# Recognition of a Knr4/Smi1-like protein by a minibinder

The surface covered by this binder is made mostly of strands and loops, with hydrophobic side chains lying among charged and polar ones. It belongs to a Knr4/Smi1-like domain-containing protein from Pseudomonadota.

Target sequence: MDLDTLTKTVHSASRKKFFRQKPMFTPYRATSLDELEAVERKIGVAMPGDLRRWILALGYGDIDEDLSFREEWFVAIESGELKGGALFAQDTLGNFYGFDICGCIYFFSRSAPVFSKLSESFSEFIEELVRRDYRILDWVDALATQRYEW

Starting minibinder, 91 residues: MKLEDKKRLAEIAKLIVKAAKEEGAEVLEVEAAEVKGEINVFVTIKVNDKLYFLRFLYEDGKITDPYPLNSKAESVKKIALKIASVNNELS

Predicted complex (target, then binder):
Amino acid sequence: MDLDTLTKTVHSASRKKFFRQKPMFTPYRATSLDELEAVERKIGVAMPGDLRRWILALGYGDIDEDLSFREEWFVAIESGELKGGALFAQDTLGNFYGFDICGCIYFFSRSAPVFSKLSESFSEFIEELVRRDYRILDWVDALATQRYEW
Amino acid sequence: MKLEDKKRLAEIAKLIVKAAKEEGAEVLEVEAAEVKGEINVFVTIKVNDKLYFLRFLYEDGKITDPYPLNSKAESVKKIALKIASVNNELS
Repeated sequence: MDLDTLTKTVHSASRKKFFRQKPMFTPYRATSLDELEAVERKIGVAMPGDLRRWILALGYGDIDEDLSFREEWFVAIESGELKGGALFAQDTLGNFYGFDICGCIYFFSRSAPVFSKLSESFSEFIEELVRRDYRILDWVDALATQRYEW
Repeated sequence: MKLEDKKRLAEIAKLIVKAAKEEGAEVLEVEAAEVKGEINVFVTIKVNDKLYFLRFLYEDGKITDPYPLNSKAESVKKIALKIASVNNELS
């Protein structure tokens, strides 16, 4: 499934909460190409093209109130196996999500020095998240992890 | 979390802010949370406009086991060690 289709799917999705349908994606700030390029210059890392297109289309915001895309989460990975990549999102348990220089997507535990590959691209990450009914915390709780040598 | 641990963690948080500042880091957040039976202390610091995420364990009134998430730079390591030294100021 291509990124444009995934973007529309997530934008139109909702979840029944309490007594109403709640949007799956909750935006809180639109952005522009110029602003995203400034983020990349600040951290010294270019983001994957599909991640850039995602943020341009939806803005910064939250998926299912569990996974947060915010400008401040864009932080360079300065050491270890994935040096040259960056973090780009955080979940409600404080774990981080990042990409490597090839655009693969990773989970990083905030409470232990462990990580795990989630997908080969940002588009695949979103497709798998949709397949899992947006339940990011269940997905990452079940992962086999390995030590990250920072 | 026990009340005595909450009081001790509040004191530790104040010492963390002071210790980090002495090493040239601004603390943006100190948060304690229990994760899988262990009390974690998460510290977000800012150094020269860059963010770094640190995690310590809390055991027996002290913080241990520093874990820098996104950097092993000597300046970040030095800050983490300085933060851990707050244990020497606890009674």

All structures and binding changes described here are computational predictions, not experimental observations.

1. The first mutant combines F53->M and N70->D. In the binder's third strand, F53 lies against target W73, V75, L87 and F96, while loop residue N70 touches target W150. Predicted affinity decreases relative to the starting design, which remains the running best. The mutant cannot be placed reliably on the target, so its contacts offer no explanation.

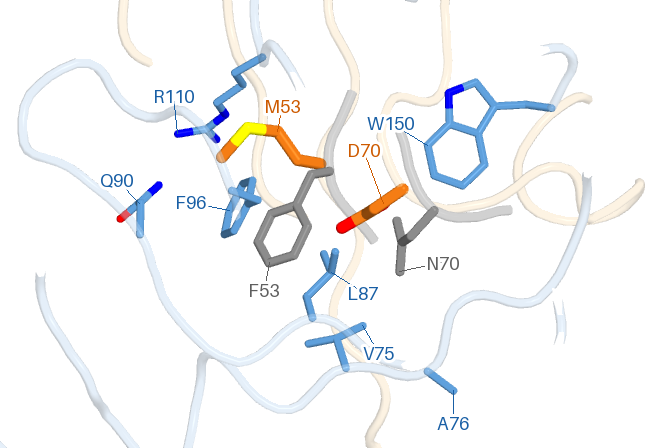
F53->M and N70->D, overlaid on the earlier pose near target V75, L87, F96 and W150, with old side chains gray, new ones orange and target residues blue. Only one of the repeated predictions is pictured each time, with dashes for its possible hydrogen bonds; some don't hold up in repeat predictions, and the text doesn't count them.

2. K36->G and K72->N alter two binder loops. K36 has no lasting contact; K72 touches target S79 and W150 and hydrogen-bonds to the W150 backbone. The computed verdict is a greatly improved binder, and both mutations are carried forward. N72 keeps these contacts and adds a hydrogen bond from its backbone to target S79, while G36 remains unengaged. The shorter, neutral side chain may seat its loop better, although an effect of the flexible glycine cannot be excluded.

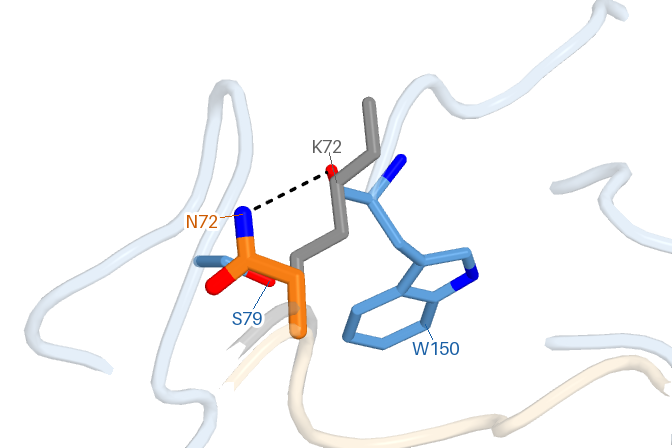
K72->N beside target S79 and W150.

3. F42->W and Y52->V fall in the binder's second and third strands. F42 rests on target R110 and S111, and Y52 touches and hydrogen-bonds to target E78. This mutant is predicted to bind far more weakly than the running best. W42 trades target S111 for L93, and V52 loses target E78, which forms a salt bridge with binder K50 instead. Either the bulkier ring or the missing tyrosine could be responsible.

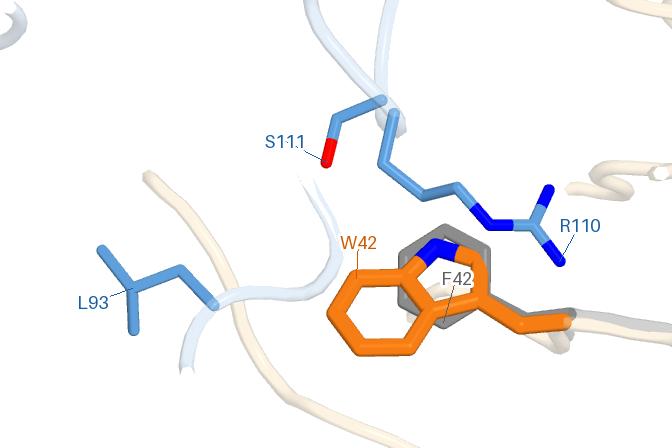
F42->W with target L93, R110 and S111.

4. R55->A and L69->V both shorten binder side chains. Strand residue R55 touches target S111 and hydrogen-bonds to its backbone; loop residue L69 meets target F96 and R110 and bonds through its own backbone to target W150. The mutant shows poorer predicted binding. A55 only grazes the target, and V69 retains just target F96. Both changes sacrifice packing and hydrogen bonding, so both may contribute.

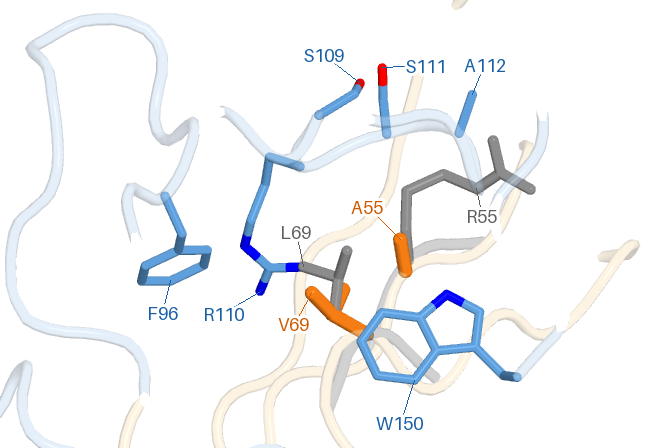
R55->A and L69->V near target F96, R110, S111 and W150.

5. V35->M and F42->M place methionines in the binder's first and second strands, where V35 contacts target S111 and F42 contacts target R110 and S111. Modelled affinity falls sharply relative to the running best. M35 scarcely reaches target S111, and M42 keeps only target R110. Flexible chains may support this target loop less well than the original pair.

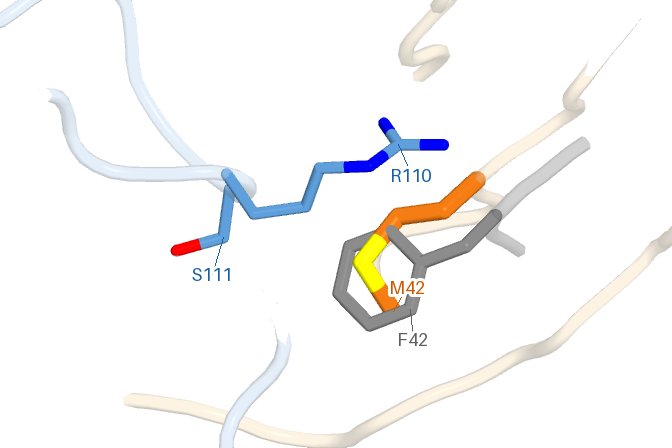
F42->M beside target R110 and S111.

6. A33->M changes a first-strand residue with no stable contact, and L69->F replaces the leucine lying against target F96 and R110. The prediction is an improved binder, which becomes the running best. M33 reaches target L93, and F69, despite losing the backbone hydrogen bond, nestles among target L87, F96, F108 and W150. An aromatic ring plausibly fills this hydrophobic patch better than leucine or valine, but M33 may share the credit.

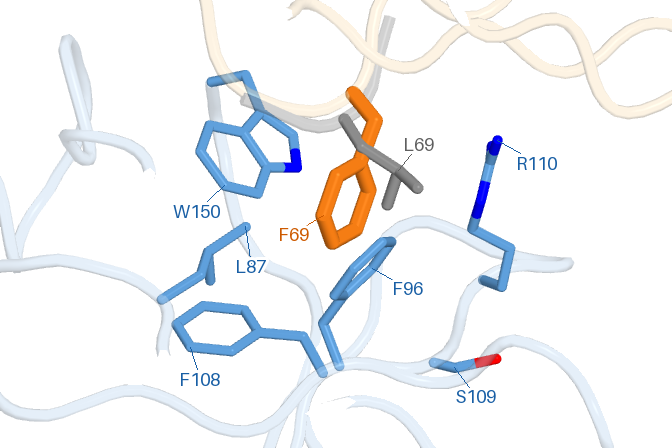
L69->F with target L87, F96, F108 and W150.

7. P68->I replaces a binder loop proline that only brushes target W150. The mutant is expected to bind more strongly than the running best and takes its place. I68 is just as peripheral, but binder N40 gains a hydrogen bond to target S111, and binder Y67 now leans on target R110 and S111. Binder Y52 and F53 let go of target E78 and L87, respectively. Releasing proline's backbone constraint probably lets neighbouring residues settle differently.

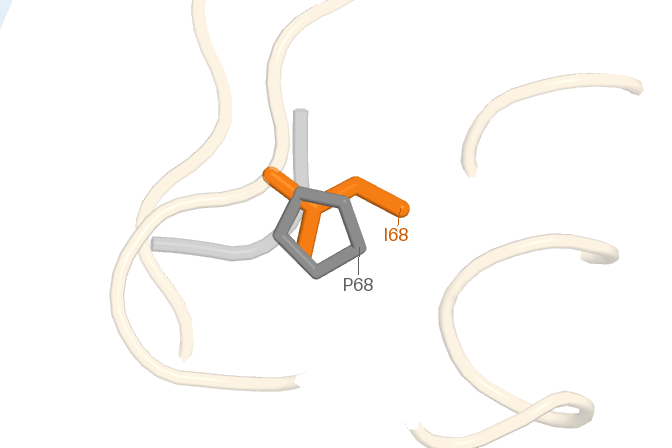
P68->I, with no target residue near enough to be drawn.

8. N40->F and K50->R affect two binder strand residues: N40 hydrogen-bonds to target S111, and K50 forms a salt bridge with target E78. The mutant shows poorer computed binding. F40 touches target S111 without bonding to it, whereas R50 preserves the bridge and adds a hydrogen bond to the target A76 backbone. Binder N70 also loses target E78. The forfeited polar contacts may outweigh the additions.

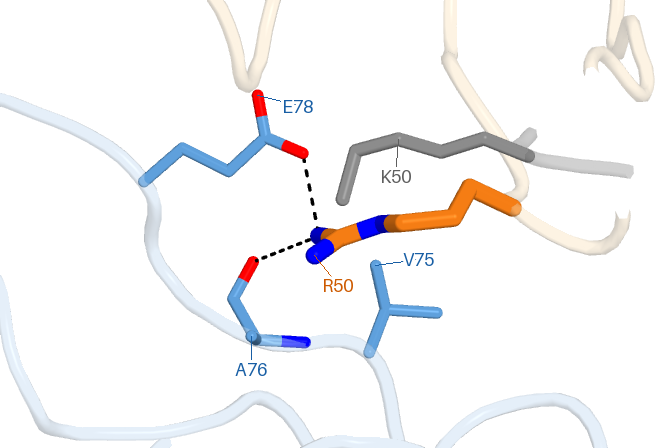
K50->R near target V75, A76 and E78.

9. N40->Q lengthens by one methylene the binder amide that bonds to target S111. Predicted affinity decreases relative to the running best. Q40 still makes that hydrogen bond, and binder F53 gains contact with target R110, so the contacts do not explain the decline. The longer side chain may cost more to hold in place.

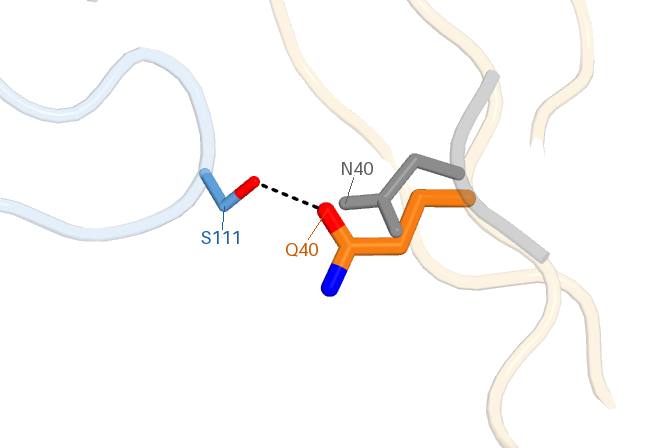
N40->Q beside target S111.

10. L51->F enlarges a binder strand residue that skims target E72. It comes with Y67->S, at a loop tyrosine that spans target R110 through P113 and both touches and hydrogen-bonds to target W150. The modelled verdict is a severely impaired binder. F51 gains packing against target E72 and V75, but S67 makes no lasting contact. Binder N40 also loses its hydrogen bond, and binder F69 leaves target L87 and F96, suggesting that the tyrosine helps position other interface residues.

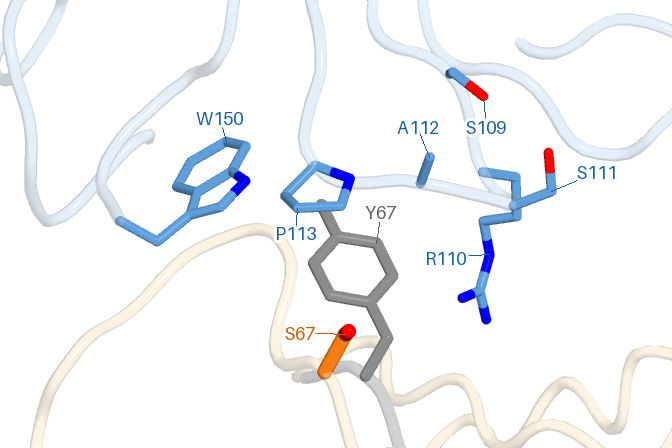
Y67->S with target S109 through P113 and W150.

11. Y67->F removes the hydroxyl from the tyrosine bonded to target W150, and N72->L removes the loop amide bonded to that residue's backbone. This mutant is predicted to bind much more weakly than the running best. F67 retains most of the ring's packing, and L72 touches target S79 and W150, but both hydrogen bonds vanish, as do those from binder N40 and N70. Hydrophobic contact seems a poor substitute here, though neither mutation can be singled out.

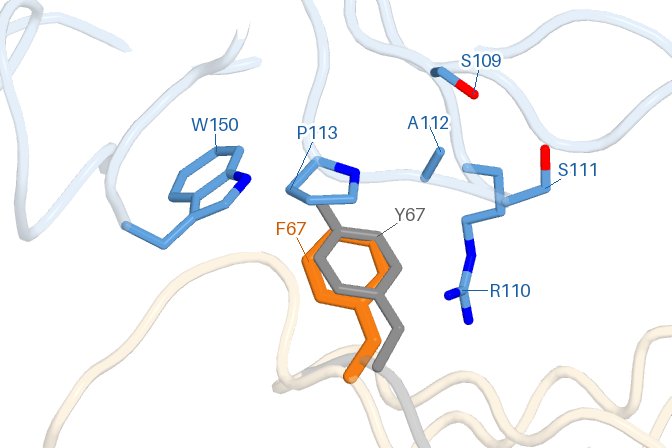
Y67->F with target S109 through P113 and W150.

12. L51->Y and L54->K lie in the binder's third strand. L51 hardly meets target E72, while the L54 backbone hydrogen-bonds to target R110. The mutant shows far poorer predicted binding. No dependable bound arrangement emerges, leaving the cause uncertain; one possibility is that a charge replacing leucine disturbs the binder's own packing.

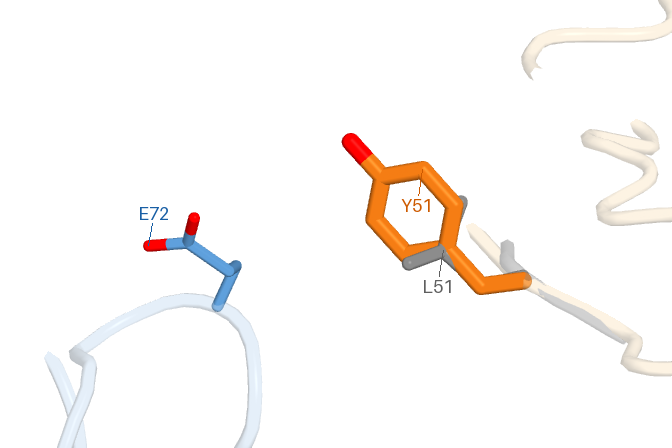
L51->Y, overlaid on the earlier pose beside target E72.

13. Y67->H and N70->S share a binder loop. Y67 covers target R110 through P113 and W150; N70 touches target E78 and W150 and bonds to the backbone of target A76 and E78. Computed affinity drops below that of the running best. H67 keeps only target P113, and S70 has just a backbone-to-backbone hydrogen bond with target E78. Both replacements appear too small to span the original partners.

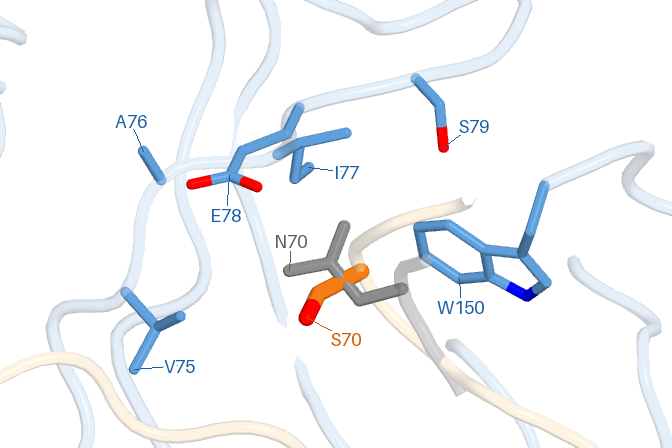
N70->S near target A76, E78 and W150.

14. Y67->S is now paired with I68->W, removing the ring that covers target R110 through P113 and W150 while enlarging a neighbour that grazes target W150. The predicted result is an impaired binder. S67 disengages, W68 remains marginal, and binder F69 again loses target L87 and F96. An aromatic ring next door apparently cannot stand in for the tyrosine.

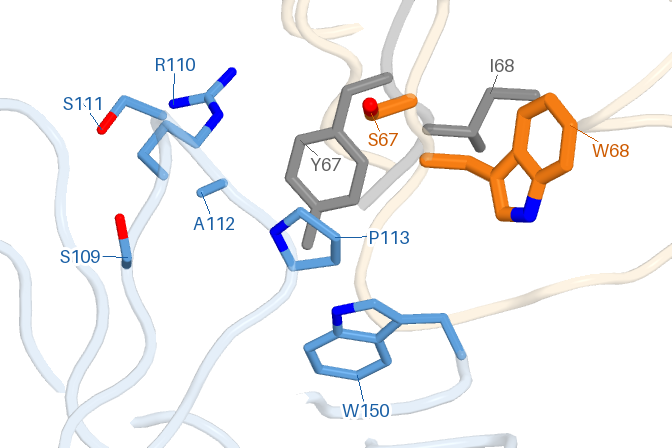
Y67->S and I68->W with target S109 through P113 and W150.

15. K50->R alone replaces the binder lysine that lies against target E78 and pairs with its charge. The mutant is predicted to bind about as strongly as the running best, which is retained. R50 preserves the salt bridge, so either positive side chain seems adequate. This points to N40->F as the likelier liability in mutant 8.

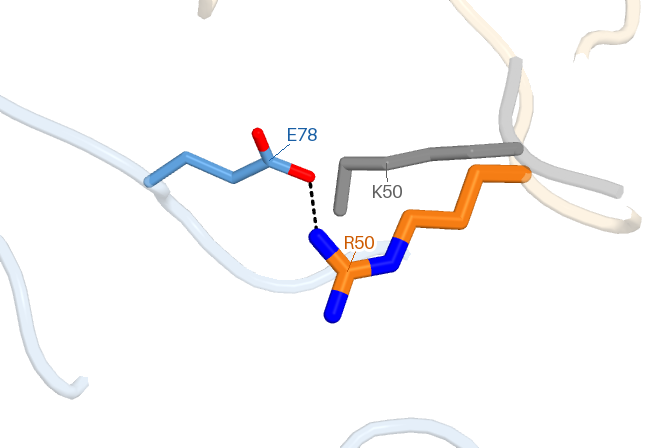
K50->R beside target E78.

The best design overall is mutant 7, which carries A33->M, K36->G, P68->I, L69->F and K72->N. Its interface is modelled with confidence, and its predicted binding is far better than that of the start.

Final sequence: MKLEDKKRLAEIAKLIVKAAKEEGAEVLEVEAMEVGGEINVFVTIKVNDKLYFLRFLYEDGKITDPYIFNSNAESVKKIALKIASVNNELS

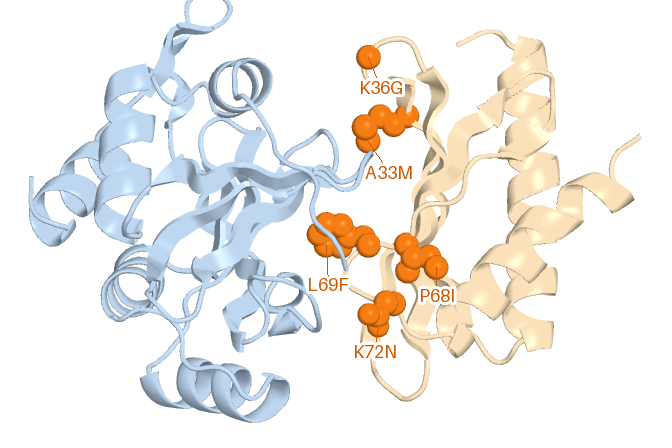
The final complex, with the target pale blue, the binder pale orange and side chains that differ from the start as orange spheres.

Against this target, the predictions favor a binder loop that combines aromatic packing with hydrogen bonds. Tyrosine at 67 spans target R110 through P113 and W150, phenylalanine at 69 fills the patch around target F96, and asparagines at 70 and 72 engage the target backbone. Isoleucine is preferred to proline at 68, apparently indirectly.

On the binder's strands, the favored arrangement holds target R110 and S111 with the short amide of N40, the ring of F42, the backbone of L54 and the long, polar R55. Hydrophobic M33 and F53 meet target L93 and F96, respectively, and a positive residue at 50 pairs with target E78. The predictions discourage shrinking the loop's contact residues, exchanging its hydrogen-bonding groups for nonpolar ones, or enlarging positions 40 and 42, although most of these preferences rest on paired mutations.